Student: The target is an ArsR family transcriptional regulator from Haloarculaceae: MPKPERDTKLGQALEALSDRYRRELLLALLAENPQDDDDRDPLDIIDPPEEPEVLETELFHKHLPKLEQMGYIEWDRDTGQIATGPNWEDIAPVIELIANHRGELPDGWV

The starting design is a 78-residue minibinder: SLENPEGMTPAQRRERRRLLREEIAQVELHIREARAEYRAYMARDPSGRERARARAAHEDWIAFLRWLRRILRRLARQ

Backbone model:
């Protein structure tokens, strides 16, 4: 299977950003405290969807493990909270770009 | 961040533009890959519910990639 973009930092960042909920999580971590170690509760970050039980299942079994594996977040399974991870600097510039131009996004997209 | 060219030397501005063009190329590759994967998935004739879900996710992803490309192109023109 050809994956020409998978090995680049931007390609990996785009893979992380391909899901709406992962975008919301990453934007919240960029926020006002990039040097702050304060953990965040992912359920407090995400706007309630139509099916909250499906969100919780996908969040804890798909999205958080994926972001952790990529190194973009650290996830404390005892508390359920997340913080920026060791590879955060690889994705932060793209997240900053999204945040700085958010008003140009379609409704409800992020 | 490559957003603000203010205060850059001519060499720094050339490197900034080069990096922005590389990012645009990566986004364009992802658009092509996403469309190819979507076509391949839909060619397998998934159920109506699965088709609707895949189309919504594909449309959201393409819209994001086109938005990102537009922003990067604007930055590269500065």
């Amino acid at each position: 299977m050809p994956k020409p973009e998978r090995d680049t930092k931007l390609g990996q960042a785009l893979e992380a950003l391909s899901d709406r909920y992962r975008r919301e999580l990453l934007l919240a971590l960029l926020a006002e405290n990039p040097q702050d170690d304060d953990d965040r509760d992912p359920l407090d970050i995400i706007d309630p969807p139509e099916e909250p039980e499906v969100l919780e299942t996908e969040l804890f079994h798909k999205h958080l493990p994926k972001l952790e594996q990529m190194g973009y977040i650290e996830w404390d399974r005892d508390t359920g909270q997340i913080a920026t991870g060791p590879n955060w600097e690889d994705i932060a510039p793209v997240i900053e770009l999204i945040a700085n131009h958010r008003g140009e996004l379609p409704d409800g997209w992020v | 961040s490559l957003e603000n060219p203010e205060g850059m030397t001519p060499a720094q501005r050339r490197e900034r533009r080069r990096l922005l063009r590389e990012e645009i190329a990566q986004v364009e590759l992802h658009i092509r890959e996403a469309r190819a994967e979507y076509r391949a998935y839909m060619a397998r004739d998934p159920s109506g519910r699965e088709r609707a879900r895949a189309r919504a996710a594909h449309e959201d992803w393409i819209a994001f990639l086109r938005w990102l490309r537009r922003i990067l192109r604007r930055l590269a023109r500065q």

How does it sit on the target?

Tutor: The structures and binding effects are all computed, and none has been tested experimentally. On the binder's first helix, Glu23, Gln26, Leu29 and His30 cover target Glu5, Leu10 and Leu14. On its second, Trp61 lies against target Leu14, Leu17 and Ser18, while Phe64, Trp67 and Ile71 meet the target's stretch from Leu97 to Trp109. Binder Arg74 pairs with target Glu104, and binder Glu3, in a loop, reaches target Leu97 and Asn100.

Student: The first mutant has D60L and L65V. Binder Asp60 only grazes target Trp109, as Leu65 does target Leu14. Would this be predicted to mature affinity?

Tutor: No, it erodes predicted affinity. Leu60 lies against target Pro106, Gly108 and Trp109, and Val65 stays marginal. Some neighbors gain packing, but binder Ile71 loses target His101 and binder Arg74 its salt bridge, which may outweigh the gains.

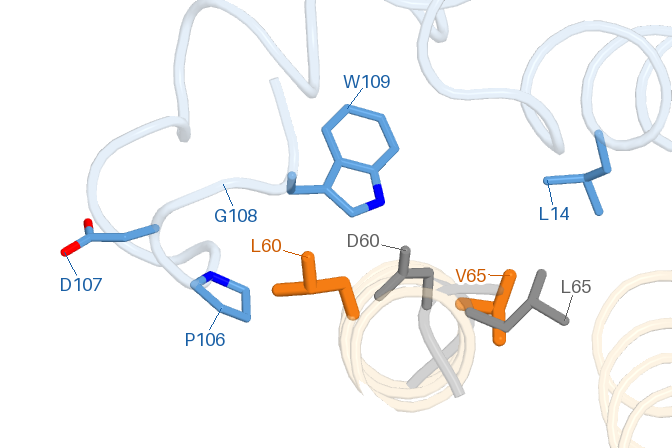
D60L and L65V near target Leu14, Pro106 and Trp109, with old side chains gray, new ones orange and target residues blue. The close-ups each come from a single predicted structure, whose polar contacts are dashed; a bond that most other predictions lack is treated as absent in the text.

Student: Binder Val27 and Leu68 both brush target Leu14, and Leu68 also target Leu97. Should I expect V27S with L68M to leave binding intact, or change it?

Tutor: Expect a large change for the worse. The mutant has no reliable modeled placement, so contacts cannot explain it. Perhaps these hydrophobic residues help hold the binder's helices together.

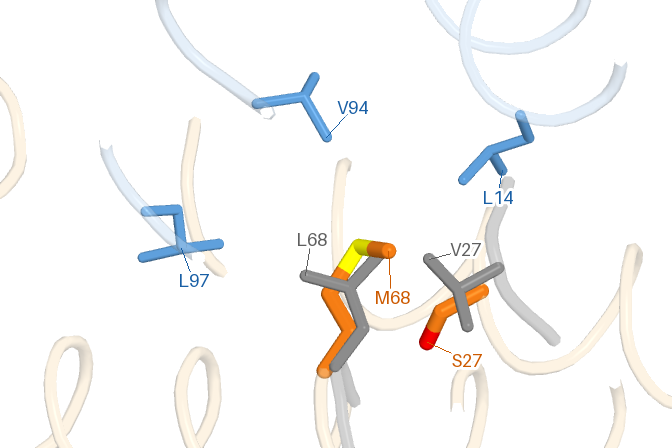
V27S and L68M beside target Leu14, Val94 and Leu97.

Student: Characterize the outcome of W61Y with F64M. Binder Trp61 rests on target Leu14, Leu17 and Ser18, and Phe64 on target Ile98 and Trp109.

Tutor: Predicted binding is essentially unchanged. Tyr61 keeps target Leu14 and Ser18, Met64 takes target Leu17 and Trp109, and binder Leu65 settles on target Leu14. The packing seems merely redistributed.

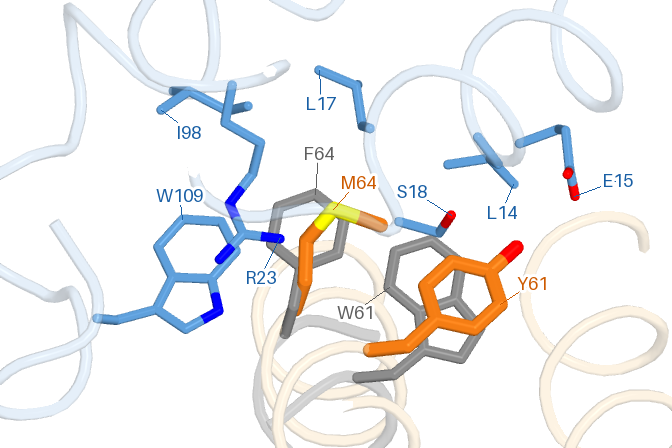
W61Y and F64M among target Leu14, Leu17, Ser18, Ile98 and Trp109.

Student: Binder Arg70 skims target Glu104, and Ile71 sits against target Leu97 and His101. Would R70K with I71V count as affinity-maturing in the model?

Tutor: No, modeled affinity stays flat. Lys70 has no lasting contact, and the shorter Val71 hardly reaches the target. New packing by binder Leu65 and Trp67 may compensate. The start remains the working design.

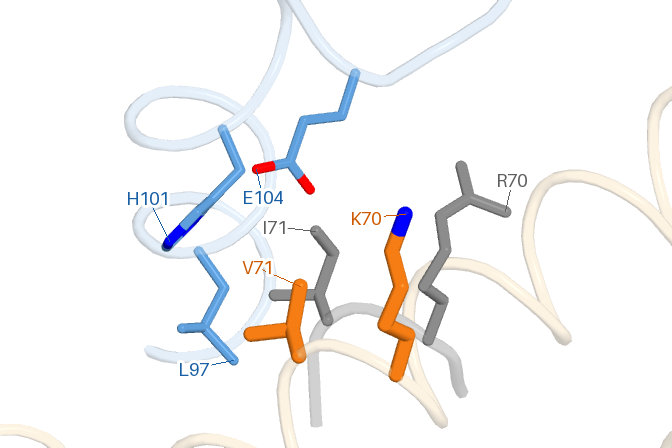
R70K and I71V with target Leu97, His101 and Glu104.

Student: Binder His30 leans on target Leu14, and Trp67 on target Ile98, His101, Glu104 and Leu105. Should I expect H30A with W67L to alter binding?

Tutor: Yes, it is predicted to improve, and this becomes the working design. Ala30 scarcely meets target Leu14, and Leu67 keeps only target Glu104 and Leu105. These reduced contacts don't explain the gain, and neither mutation can be credited alone.

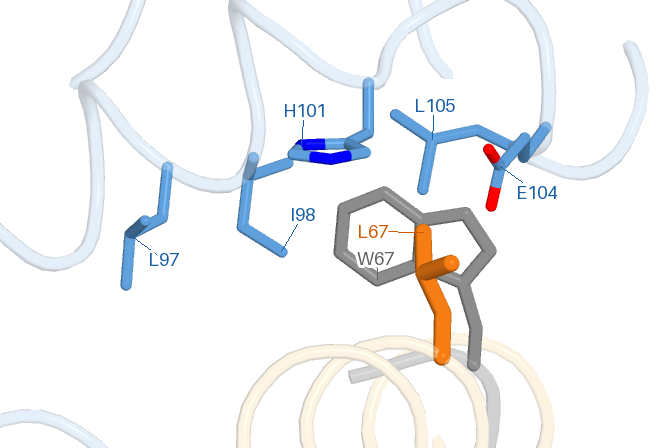
W67L against target Ile98, His101, Glu104 and Leu105.

Student: What is the outcome of E23S with L68N? Binder Glu23 rests on target Leu10, while Leu68 lightly contacts target Leu14, Val94, Leu97 and Ile98.

Tutor: Predicted binding is severely impaired. Ser23 nearly loses target Leu10, and Asn68 lies against target Ile98. A polar amide among hydrophobic side chains probably sheds water without finding hydrogen-bond partners, though either mutation could be responsible.

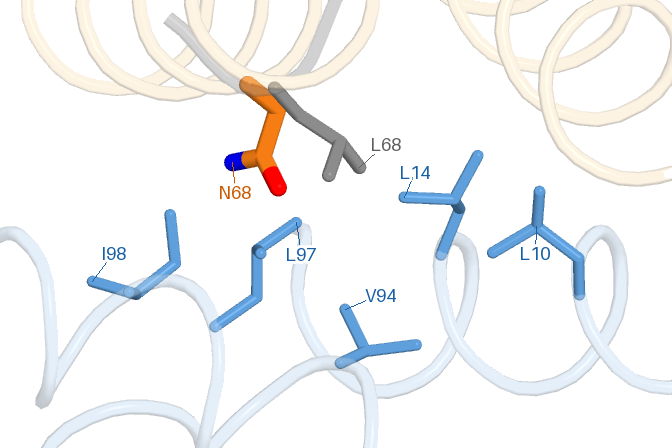
L68N among target Leu10, Leu14, Val94, Leu97 and Ile98.

Student: Binder Leu29 now has no stable contact, and Trp61 still covers target Leu14, Leu17 and Ser18. Would L29F with W61R mature predicted affinity?

Tutor: Yes, predicted affinity rises, and both mutations join the working design. Phe29 meets target Glu5, while Arg61 keeps target Ser18 and forms a salt bridge with target Glu15. Charge pairing and the ring's longer reach could each contribute.

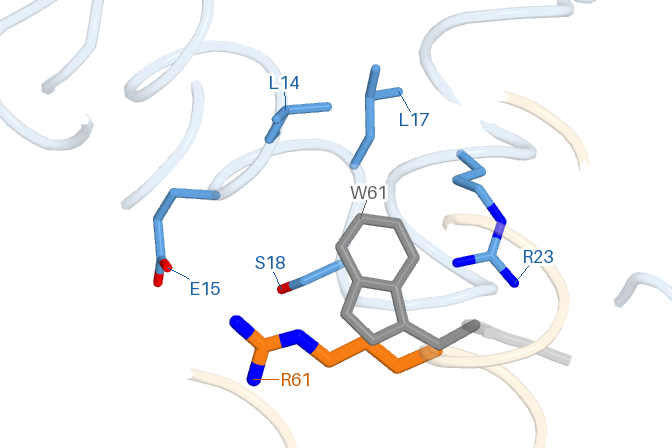
W61R beside target Leu14, Glu15, Leu17 and Ser18.

Student: Binder Gln26 hydrogen-bonds to target Thr8 and lies on Leu10, while binder Val27 grazes target Leu14. Should I expect Q26N with V27M to leave binding intact?

Tutor: No, predicted binding is far worse, and no dependable bound arrangement emerges. The shorter asparagine might fall short of target Thr8, or methionine might crowd a space suited to valine, but there are no contacts to check.

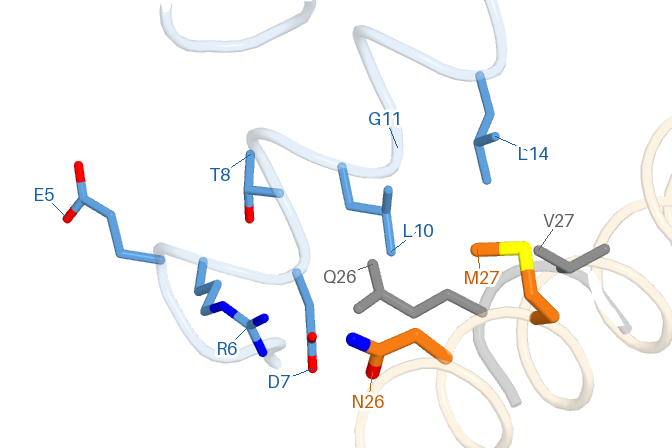
Q26N and V27M near target Thr8, Leu10, Gly11 and Leu14.

Student: Characterize E3Y with L67W. Binder Glu3 touches target Leu97 and hydrogen-bonds to Asn100 and His101; binder Leu67 rests on target Glu104 and Leu105.

Tutor: Predicted binding improves, and the working design takes both. Tyr3 lies on target Pro93 and Leu97. The restored Trp67 contacts target Ile98, His101 and Pro106 and hydrogen-bonds to the Glu104 backbone, while binder Phe29 gains target Arg6. Broad rings plausibly suit the largely nonpolar patch around target Leu97 and Ile98, though their shares cannot be separated.

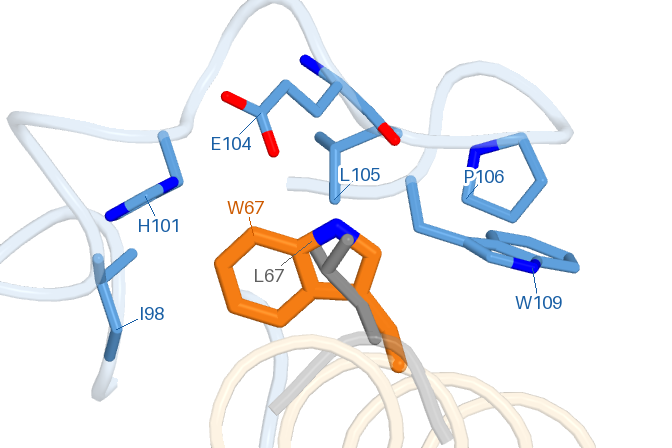
L67W with target Ile98, His101, Glu104 and Pro106.

Student: Binder Glu33 has no regular partner, and Arg74 forms a salt bridge with target Glu104. Would E33D with R74Y be predicted to mature affinity?

Tutor: No, computed affinity stays level. Asp33 brushes target Lys3 and Arg6, Tyr74 holds nothing, and binder Val27 and Trp67 lose some packing. The salt bridge may be worth little, as is common where water competes.

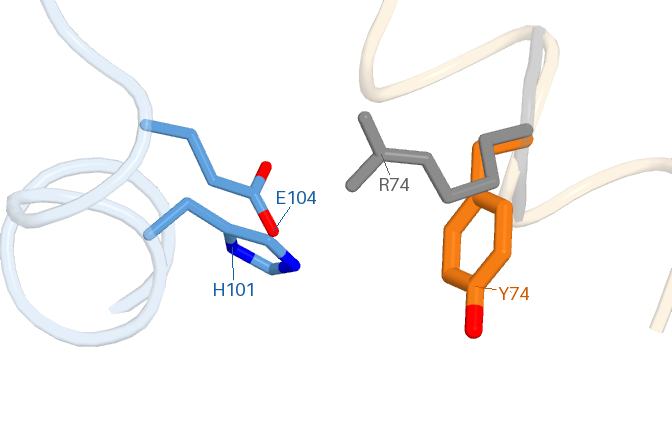
R74Y near target His101 and Glu104.

Student: Now E33D, at that unengaged position, comes with F64Y. Binder Phe64 sits on target Leu17, Arg23 and Ile98. Should I expect binding to change?

Tutor: Yes, for the worse, by the prediction. Asp33 stays free, Tyr64 keeps those partners and adds target Ser18, and binder Phe29 loses target Arg6. Since E33D was tolerated in the previous mutant, suspicion falls on the tyrosine hydroxyl, which may be costly to bury.

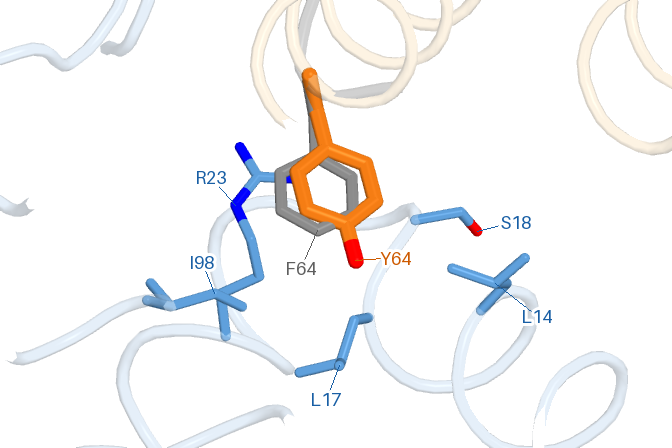
F64Y among target Leu17, Ser18, Arg23 and Ile98.

Student: How would you characterize Q26E with W67F? Binder Gln26 contacts target Thr8 and Leu10, hydrogen-bonding to the former. Binder Trp67 has target Ile98, His101, Pro106 and the Glu104 backbone.

Tutor: Modeled binding is about the same. Glu26 still lies on target Thr8 and Leu10, and Phe67 on target Ile98 and His101, but both hydrogen bonds disappear. Shape may matter more here than those bonds.

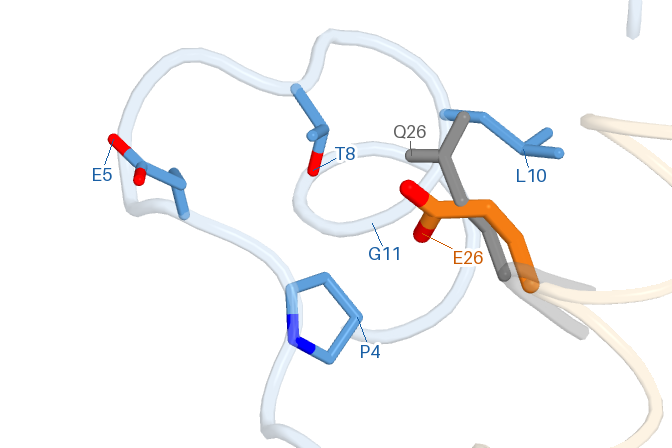
Q26E beside target Glu5, Thr8 and Leu10.

Student: Suppose W67F, replacing that same tryptophan, comes with A76L, where binder Ala76 has no settled contact. Does that mature predicted affinity?

Tutor: No, the prediction stays flat. Phe67 meets target Ile98, His101, Glu104 and Leu105, and Leu76 stays off the target. Binder Arg70 gains a salt bridge and a backbone hydrogen bond with target Glu104, possibly replacing the tryptophan's bond.

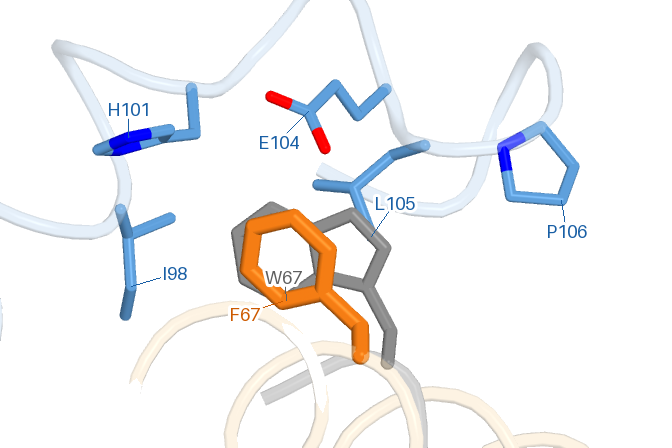
W67F against target Ile98, His101, Glu104 and Leu105.

Student: And W67F with F29L? Binder Phe29 lies along target Lys3, Pro4 and Arg6. Should I expect binding to hold or shift?

Tutor: Expect it to hold. Leu29 touches target Glu5 instead, Phe67 sits as in the previous mutant, and binder Arg70 again bonds to the target's Glu104 backbone. The ring at binder position 29 appears dispensable.

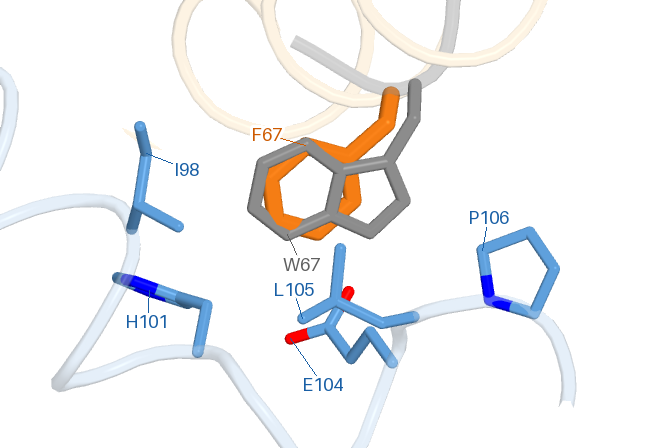
W67F with target Ile98, His101, Leu105 and Pro106.

Student: Characterize F29S with R32Y. Binder Phe29 has those same loop contacts, and Arg32 just reaches target Pro4.

Tutor: Predicted binding is unchanged. Ser29 only skims target Glu5, Tyr32 finds no stable partner, and binder Trp67 loses target Pro106. The target's N-terminal loop may be too mobile to reward packing.

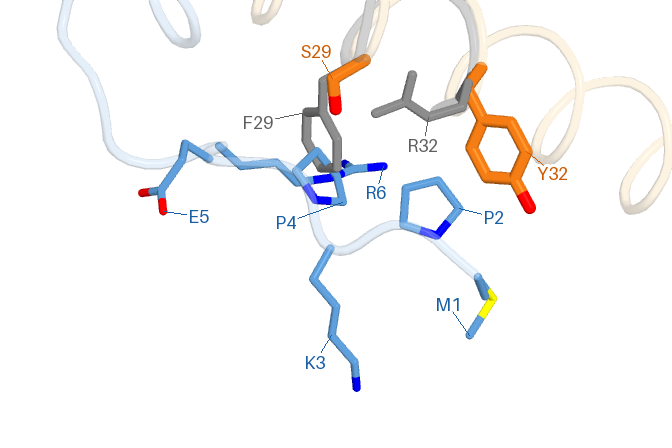
F29S and R32Y along target Lys3, Pro4, Glu5 and Arg6.

Student: Binder Ala30 grazes target Leu14, and Glu33 remains unengaged. Would A30H with E33I be affinity-maturing in the model?

Tutor: No, modeled affinity hardly moves. His30 rests on target Gly11 and Leu14, Ile33 stays clear, and binder Gln26 and Phe29 lose some packing. Histidine thus seems acceptable here, which cautions against crediting the earlier gain to H30A alone.

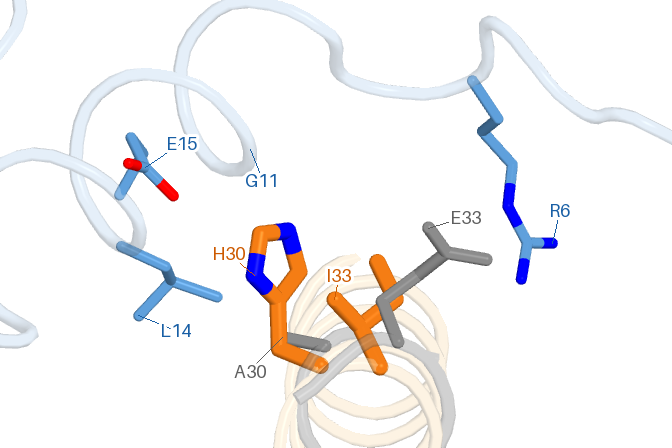
A30H and E33I near target Arg6, Gly11, Leu14 and Glu15.

Student: Should I expect F29M with E33D to leave binding intact? Of the two old residues, only Phe29 touches the target, at Lys3, Pro4 and Arg6.

Tutor: Yes, it is predicted to stay intact. Neither Met29 nor Asp33 keeps a consistent contact, again suggesting that this end of the target contributes little.

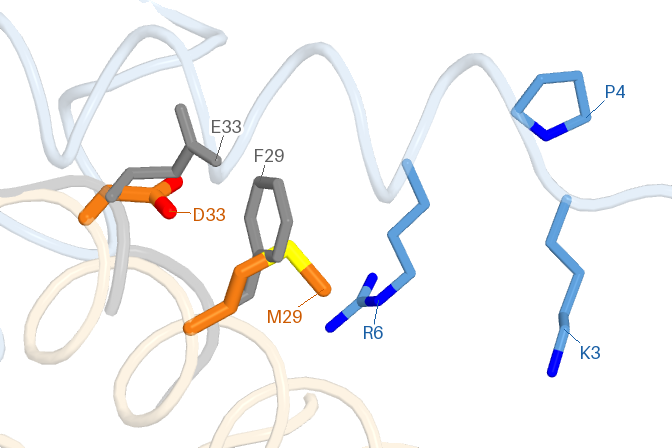
F29M and E33D beside target Lys3, Pro4 and Arg6.

Student: Binder Ala63 brushes target Trp109, and Leu65 brushes target Leu14 and Ser18. What is the outcome of A63W with L65Y?

Tutor: Computed binding is much the same. Trp63 covers target Pro106 and Trp109, and Tyr65 lies against target Leu14 and hydrogen-bonds to its backbone. The added contacts may only repay the cost of immobilizing large side chains.

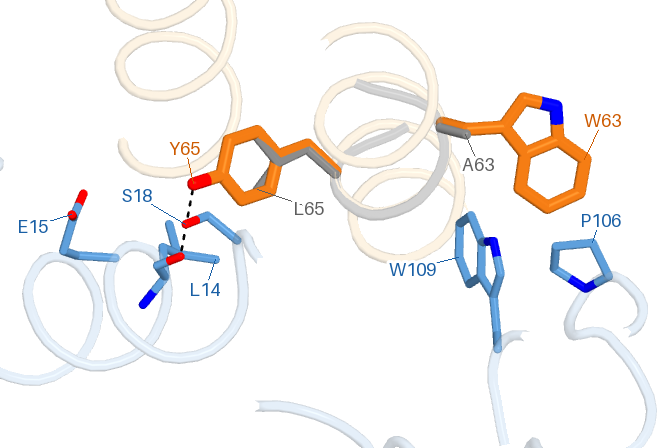
A63W and L65Y with target Leu14, Ser18, Pro106 and Trp109.

Student: Would E33I with W67F mature predicted affinity? Binder Glu33 is free, while Trp67 holds target Ile98, His101, Pro106 and the Glu104 backbone.

Tutor: No, predicted affinity stays flat. Ile33 makes no lasting contact, Phe67 covers target Ile98, His101, Glu104 and Leu105, and binder Arg70 takes over the backbone bond. Phenylalanine again looks like an adequate substitute.

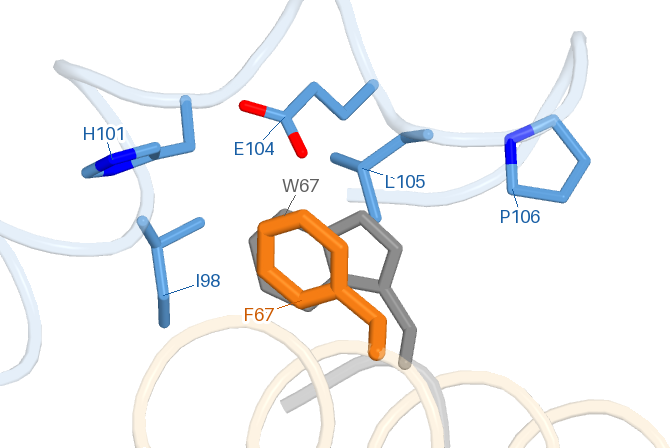
W67F beside target Ile98, His101, Glu104 and Leu105.

Student: Which design comes out best overall?

Tutor: The working design carrying E3Y, L29F, H30A and W61R, with Trp67 restored: SLYNPEGMTPAQRRERRRLLREEIAQVEFAIREARAEYRAYMARDPSGRERARARAAHEDRIAFLRWLRRILRRLARQ

It is predicted to bind far better than the start, with a confidently modeled interface. In that model binder Asp60 forms a salt bridge with target Arg23 and hydrogen-bonds to the target's Arg20 backbone. Binder Arg61 rests on target Ser18, without its earlier bridge to Glu15.

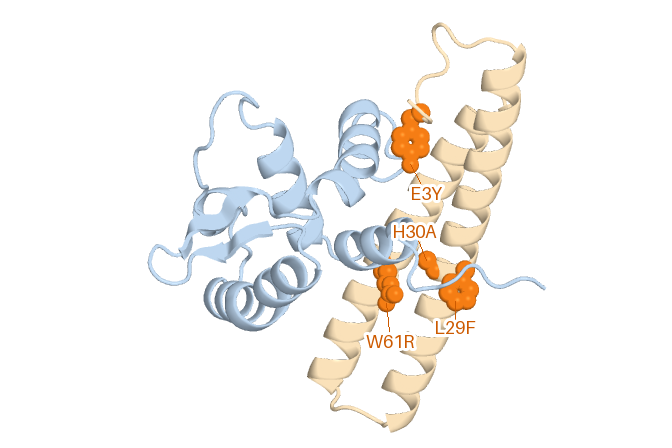
The whole final complex, with the target pale blue, the binder pale orange and side chains that differ from the start as orange spheres.

Student: So what does this target want from a binder?

Tutor: The predictions favor nonpolar cover for target Leu10, Leu14, Leu17, Leu97 and Ile98. On the binder, that means phenylalanine or perhaps methionine at 64, tryptophan or phenylalanine at 67, a branched hydrophobic residue at 71, and a side chain of glutamine's length at 26. Tyr3 and Arg61 each arrived in a favored pair, and Asp60 suits target Arg23. Binder positions 29, 30, 33 and 74 tolerate variety.

The predictions disfavor a hydroxyl on the ring at binder position 64, and D60L together with L65V. Above all, they favor keeping binder Val27 and Leu68: although their target contacts are modest, every mutant that altered either fared far worse, always with a second mutation that may share the blame.